# Nanobody substitutions against methylmalonyl-CoA epimerase

The nanobody covers a surface of bacterial methylmalonyl-CoA epimerase where helices, strands and loops form a hydrophobic patch bordered by mostly positive charges. All structures and outcomes here are computed predictions, with nothing measured in a lab.

Target: MVKKVDHIAIAVKDIEQATTFYKQLGLDVSAVEEVPDQKVRVAFIPIGETHIELVEPMSKDSPISAFLEKRGEGLHHICLETDQIDHTVEHLQEQGVRMIDKSPRTGSRQTRIAFVHPKANAGVLTELVEHPDDKQSH

Starting nanobody: QVQLQESGGGLVQAGGSLRLSCAASGSTLGDFILTWYRQAPGKQREWVATMLWFGSKSYASSVEGRFTLSRDNAKNTVYLQMNSLKPEDTAVYYCNLYVDLADYWGQGTQVTVSS

The two are predicted to dock like this:
Amino acid sequence: MVKKVDHIAIAVKDIEQATTFYKQLGLDVSAVEEVPDQKVRVAFIPIGETHIELVEPMSKDSPISAFLEKRGEGLHHICLETDQIDHTVEHLQEQGVRMIDKSPRTGSRQTRIAFVHPKANAGVLTELVEHPDDKQSH
Amino acid sequence: QVQLQESGGGLVQAGGSLRLSCAASGSTLGDFILTWYRQAPGKQREWVATMLWFGSKSYASSVEGRFTLSRDNAKNTVYLQMNSLKPEDTAVYYCNLYVDLADYWGQGTQVTVSS
């Protein structure tokens, strides 16, 4: 079912300021990438089989700017990897868990994703992801 | 207090278009989830479309490709553009807004699609 934490996304006002803490912990930080379609800049910090994503707005009209104004810097969402997203989503609905996505949809890089409503997890937006199966490439 | 005002419903012929609005007051839309539902007479309320604050959007398979969500942050408003309307789209459309750890509902707006 759920295999691991895929990533944790943190909304920040300034990626370079925010990366200081992680570098002080001895972690590697990726180059900053721009994602114009989402109006954000991102940096990735690999930690074992998971990573931290730092998300900074590119402009005042970015949704992340509105988030920062209302909530401040901090946790934006967590993402959990499952190897059976259809089963996971169906199971959660059978258990009465409030879902944003009642069936999986296409995410980036051929992933399949579904969001769990924050009310189900102490106010935390939770994403489920299934990565493409690489075994067929043998 | 958060208040929602839905608008844009009406009567339209099949193949036509309508744009529904859900305008919020009493909170800013910085960390919201806005969901459109619809309910036809004698049927259960069904999910139509959802927008998250960071721009992620999802649609029911019955409306995907025909309905589009958008937002205007300055007006605290989310829109549902409904194109290529069919008689089976006839329903009362409701918006739900989750913000500040609570759910808020509009009164609904009637959409009627004649054949």

Numbering is sequential along each chain and follows no antibody scheme. Each variant is made from the parent, the best design so far, and its substitutions are carried forward only if it ranks better.

## 1. L52I and W53F

In the binder's CDR2, Leu52 rests against target Ile100, Phe115 and Leu125, while Trp53 contacts target Phe67 and Leu125 and hydrogen-bonds to His76. What do L52I and W53F do?

The variant is a better predicted binder and becomes the parent. Ile52 loses target Leu125, and Phe53 keeps the same neighbors without the hydrogen bond. The smaller ring may fit better, though either substitution could be responsible.

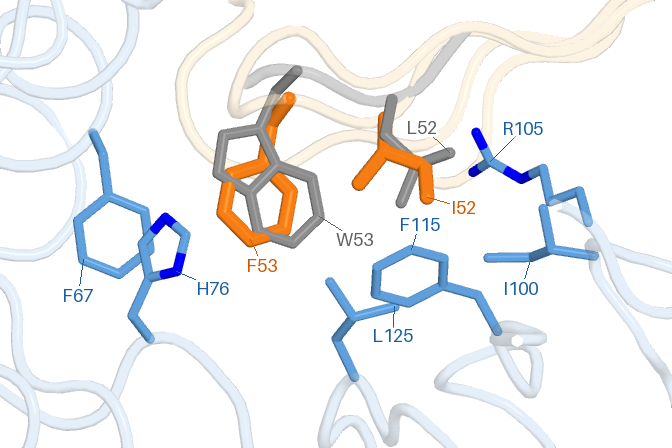
W53F and L52I, with old side chains gray and new ones orange, sit among target Phe67, His76, Ile100 and Phe115 in blue. Dashes in these pictures mark polar contacts in a single prediction; the text follows the consensus of the predictions, so the two can differ.

## 2. I33V and L101R

Ile33 in CDR1 touches target Ile100, His117 and Pro118, and Leu101 in CDR3 grazes target Gly123. How do I33V and L101R fare?

The variant ranks about the same, so the parent stays. Val33 keeps those partners, Arg101 hydrogen-bonds to the backbone of target Ala122, and binder Ile52 regains target Leu125. The added contacts bring no evident benefit.

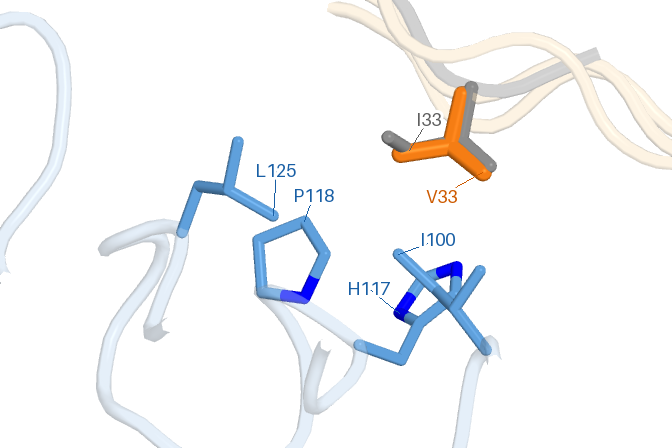
I33V is shown beside target Ile100, His117 and Pro118.

## 3. L29V and I33N

CDR1's Leu29 brushes target Ala66, while Ile33 lies against target Ile100, His117 and Pro118. What follows from L29V and I33N?

The variant ranks far worse and cannot be placed reliably on the target. Polar asparagine probably suits this hydrophobic spot poorly, although L29V may contribute.

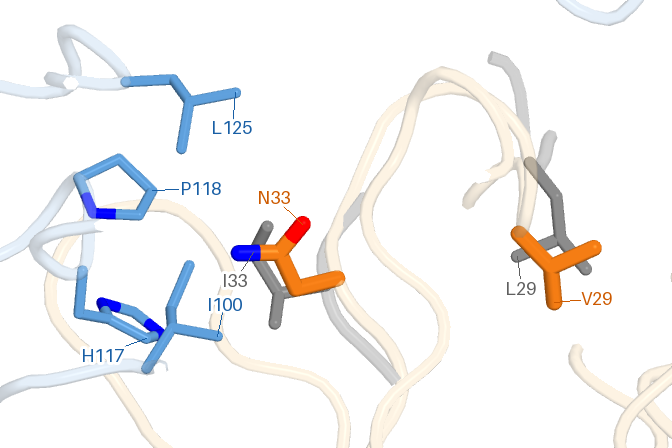
I33N and L29V are laid onto the parent's pose, with target Ile100, His117 and Pro118.

## 4. F53W and S56R

In CDR2, Phe53 contacts target Phe67, His76 and Leu125, and Ser56 hydrogen-bonds to target Arg105. Where do F53W and S56R leave the design?

Together they are expected to reduce affinity. Trp53 restores the His76 hydrogen bond, and Arg56 pairs with target Asp101 and touches Ile113 and Phe115. Binder Trp47 and Asn96 gain contacts with target Lys102 and Arg98, respectively. However, Arg56 sits close to target Arg105, and repulsion there, or the bulkier ring at 53, may outweigh these gains.

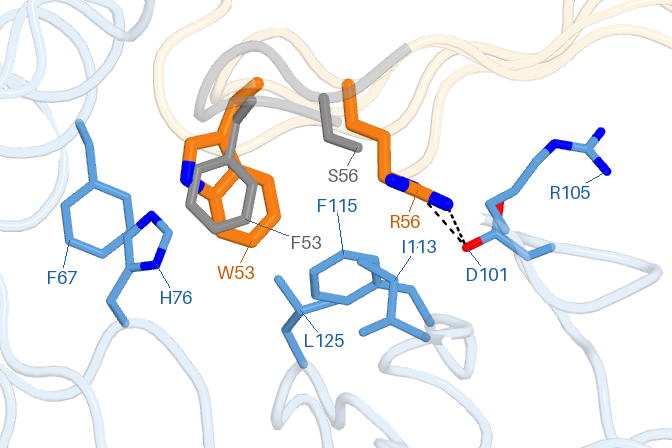
F53W and S56R appear with target Phe67, His76, Asp101 and Arg105.

## 5. G55Q and Y98R

Gly55 in CDR2 skims target Pro63, and Tyr98 in CDR3 leans on target His117, Pro118 and Lys119. How does G55Q with Y98R compare?

It comes out far behind in the prediction, with no dependable binding position. Arginine replaces a ring with a positive charge near target Lys119, a plausible cause, though losing the flexible glycine could also matter.

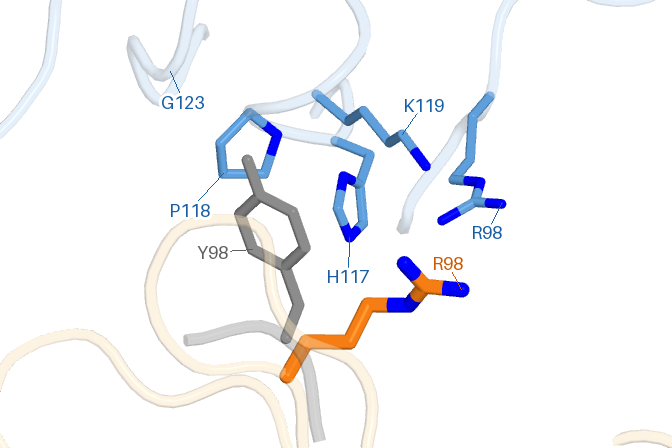
Y98R is drawn near target Arg98, His117, Pro118 and Lys119.

## 6. S27G and G30H

CDR1's Ser27 hydrogen-bonds to target Lys70, and Gly30 lightly touches target Ala66, Phe67 and Lys70. What happens with S27G and G30H?

The pair is expected to hurt greatly, and the binder's placement becomes uncertain. Gly27 lacks serine's hydroxyl, and histidine may crowd the target helix.

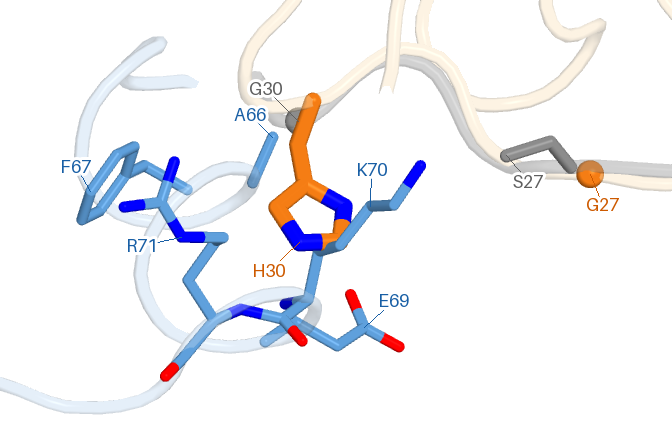
G30H and S27G are overlaid on the parent's pose beside target Ala66, Phe67 and Lys70.

## 7. L29F and N96Y

Leu29 in CDR1 and Asn96 in CDR3 just reach target Ala66 and Arg98, respectively. What is the effect of L29F and N96Y?

The variant is a poorer predicted binder. Phe29 remains peripheral, while Tyr96 hydrogen-bonds to target Arg98 and His117. Binder Asp31 and Ile33 lose their packing against target Phe67 and His117, respectively, suggesting that the added bulk shifts CDR1.

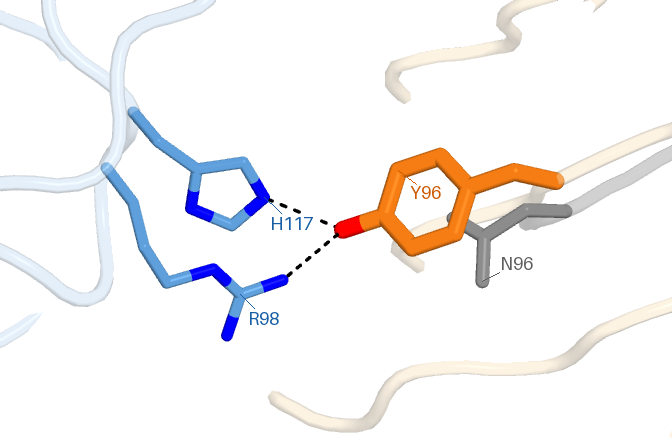
N96Y is shown with target Arg98 and His117.

## 8. S27Q and N96Y

Binder Ser27 hydrogen-bonds to target Lys70, and Asn96 grazes target Arg98. What if S27Q accompanies N96Y?

This variant ranks far worse, leaving no trustworthy contacts to inspect. Both variants carrying Tyr96 fall behind, which casts suspicion on it without isolating it.

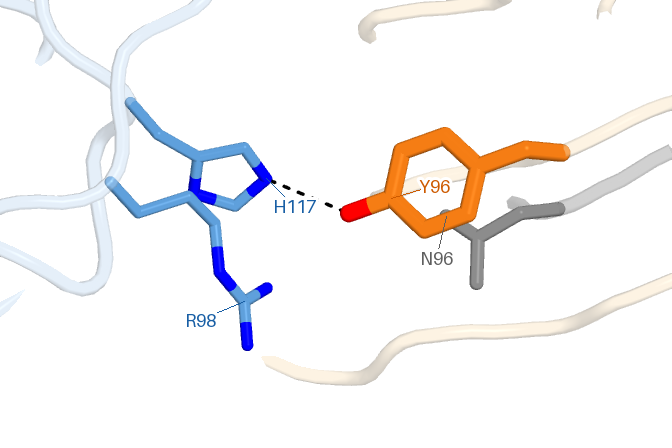
Target Arg98 and His117 are drawn beside N96Y.

## 9. T28I and F53W

The backbone of CDR1's Thr28 hydrogen-bonds to target Lys70, and binder Phe53 sits among target Phe67, His76 and Leu125. How do T28I and F53W perform?

They are expected to reduce affinity sharply, and no convincing complex emerges. Tryptophan again accompanies a decline, consistent with a preference for phenylalanine, but Ile28 may also disturb CDR1.

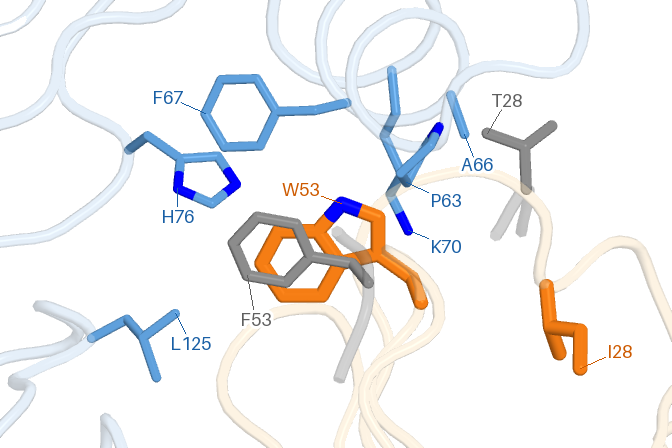
F53W and T28I appear with target Phe67, Lys70, His76 and Leu125.

## 10. D31F and S56D

CDR1's Asp31 touches target Phe67 and forms salt bridges with Lys70 and Arg71, while binder Ser56 hydrogen-bonds to target Arg105. What comes of D31F and S56D?

The pair is expected to enhance affinity and is carried forward. Phe31 nestles against target Phe67, Arg71 and Pro118, and Asp56 forms a salt bridge with target Arg105. Together these apparently outweigh losing the old salt bridges and binder Thr28's bond to target Lys70.

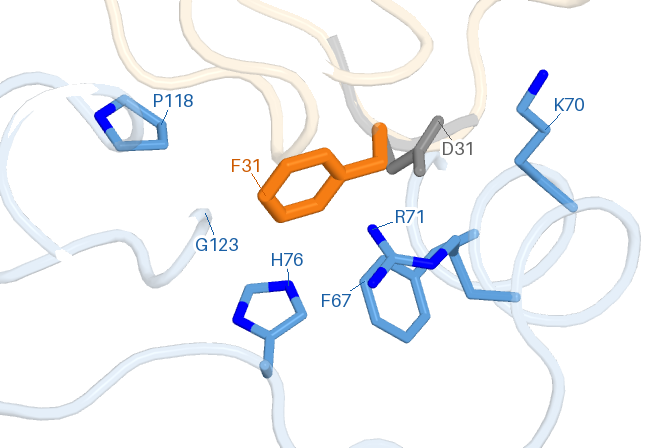
D31F is shown among target Phe67, Lys70, Arg71 and Pro118.

## 11. G30V and F54I

Binder Gly30 skims target Ala66, Phe67 and Lys70, and CDR2's Phe54 presses against target His76, Phe115 and Leu125. What do G30V and F54I change?

The result is a far poorer predicted binder with an unresolved position. Isoleucine may not replace the ring's broad surface, and, as with G30H, position 30 may lack room for a side chain.

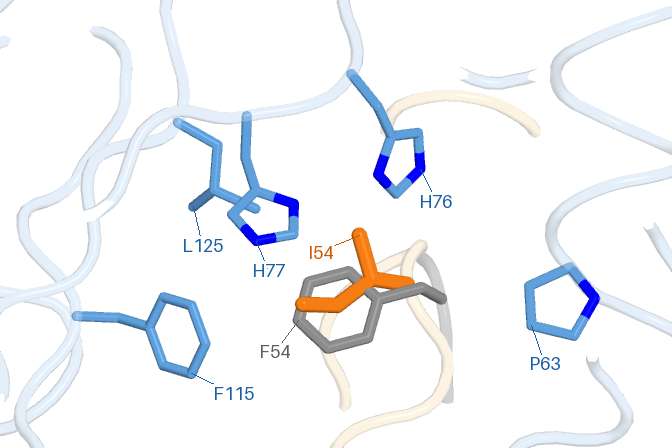
F54I is drawn with target His76, Phe115 and Leu125.

## 12. F31Y and F53T

Binder Phe31 meets target Phe67, Arg71 and Pro118, while Phe53 meets target Phe67, His76 and Leu125. Where does F31Y with F53T rank?

It ranks far worse, and its docking is unreliable. Threonine is probably too small and polar for position 53, while the effect of tyrosine's hydroxyl cannot be separated out.

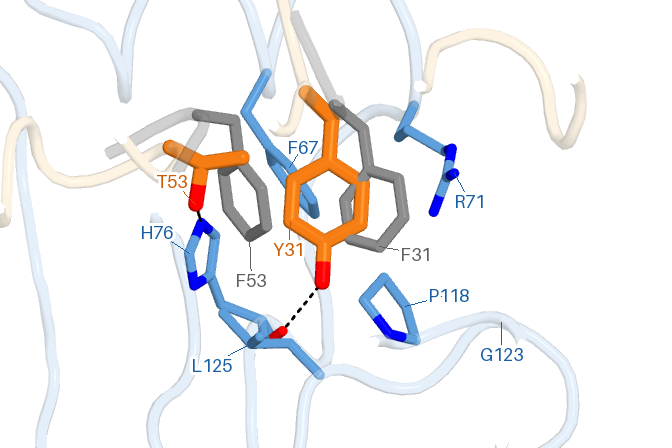
F31Y and F53T appear beside target Phe67, Arg71, His76 and Pro118.

## 13. I52K and G55N

Binder Ile52 contacts target Ile100 and Phe115, and Gly55 brushes target Pro63. How does the design respond to I52K and G55N?

It falls far behind in the prediction and has no well-defined orientation. Burying lysine's charge among hydrophobic residues is likely costly, though replacing Gly55 is again a possible cause.

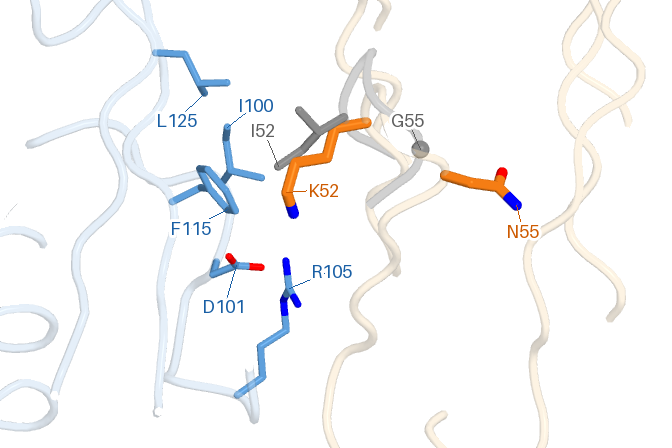
I52K and G55N are shown with target Ile100, Arg105 and Phe115.

## 14. I33V and L101R

Binder Ile33 touches target Ile100, His117 and Pro118, and Leu101 grazes target Gly123. What do I33V and L101R do in the present parent?

The variant comes out ahead in the prediction and becomes the parent. Val33 keeps those partners, Arg101 makes no consistent target contact, and binder Ile52 regains target Leu125. The pair was neutral in variant 2, so its value may depend on Phe31 and Asp56, but the contacts do not explain the difference.

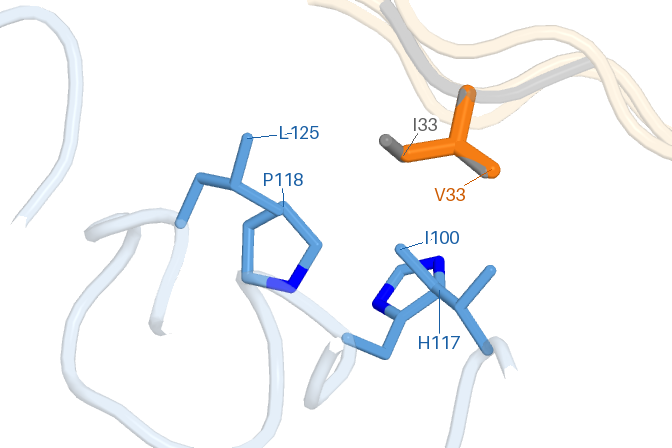
I33V is drawn with target Ile100, His117, Pro118 and Leu125.

## 15. I52V and F53A

Binder Ile52 lies against target Ile100, Phe115 and Leu125, and Phe53 against target Phe67, His76 and Leu125. What results from I52V and F53A?

They are expected to hurt severely, and no credible arrangement is found. Shrinking both side chains probably leaves the hydrophobic patch underfilled.

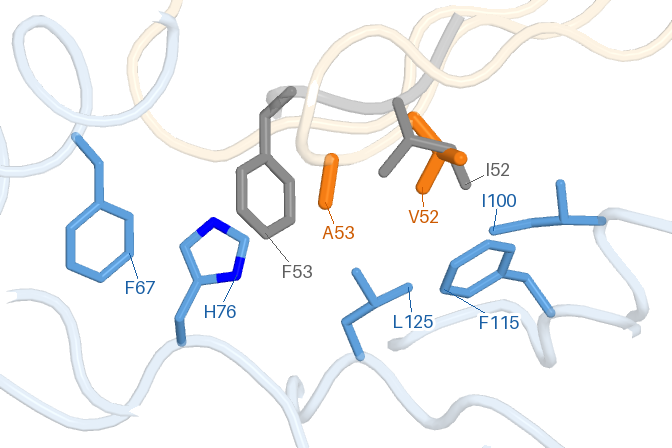
I52V and F53A appear among target Phe67, His76, Ile100 and Leu125.

## What this target wants from a binder

Variant 14 is the overall best and ranks far better than the start. It carries D31F, I33V, L52I, W53F, S56D and L101R.

Final nanobody: QVQLQESGGGLVQAGGSLRLSCAASGSTLGFFVLTWYRQAPGKQREWVATMIFFGDKSYASSVEGRFTLSRDNAKNTVYLQMNSLKPEDTAVYYCNLYVDRADYWGQGTQVTVSS

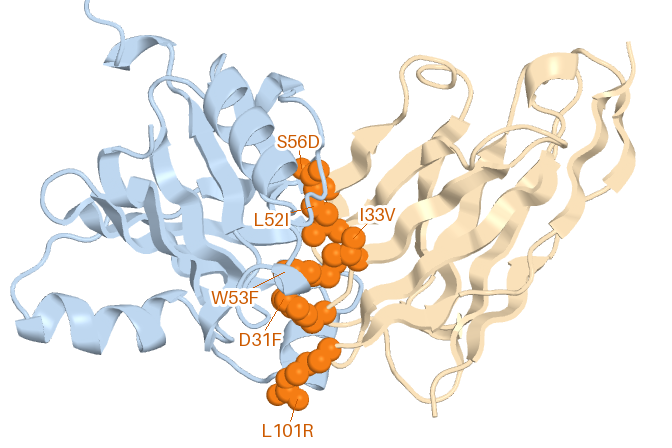
The final complex shows the target in pale blue and the binder in pale orange, with changed side chains as orange spheres.

The predictions favor a hydrophobic center. Phenylalanines at binder positions 31, 53 and 54 cover target Phe67, His76, Phe115 and Leu125, aliphatic residues at 33 and 52 meet target Ile100, and binder Tyr98 rests on target His117, Pro118 and Lys119.

Around this center they favor acidic side chains: binder Asp56 faces target Arg105, Asp100 faces target Lys70, and Asp103 faces target Arg98 and Lys119. Binder Ser27 adds a hydrogen bond to Lys70.

They disfavor polar or charged residues at binder positions 33 and 52, tryptophan or small residues at 53, arginine at 56 or 98, tyrosine at 96, and replacing Gly30 or Gly55. Extra hydrogen bonds do not reliably improve the ranking. Because the substitutions all come in pairs, each preference for a single position remains an inference.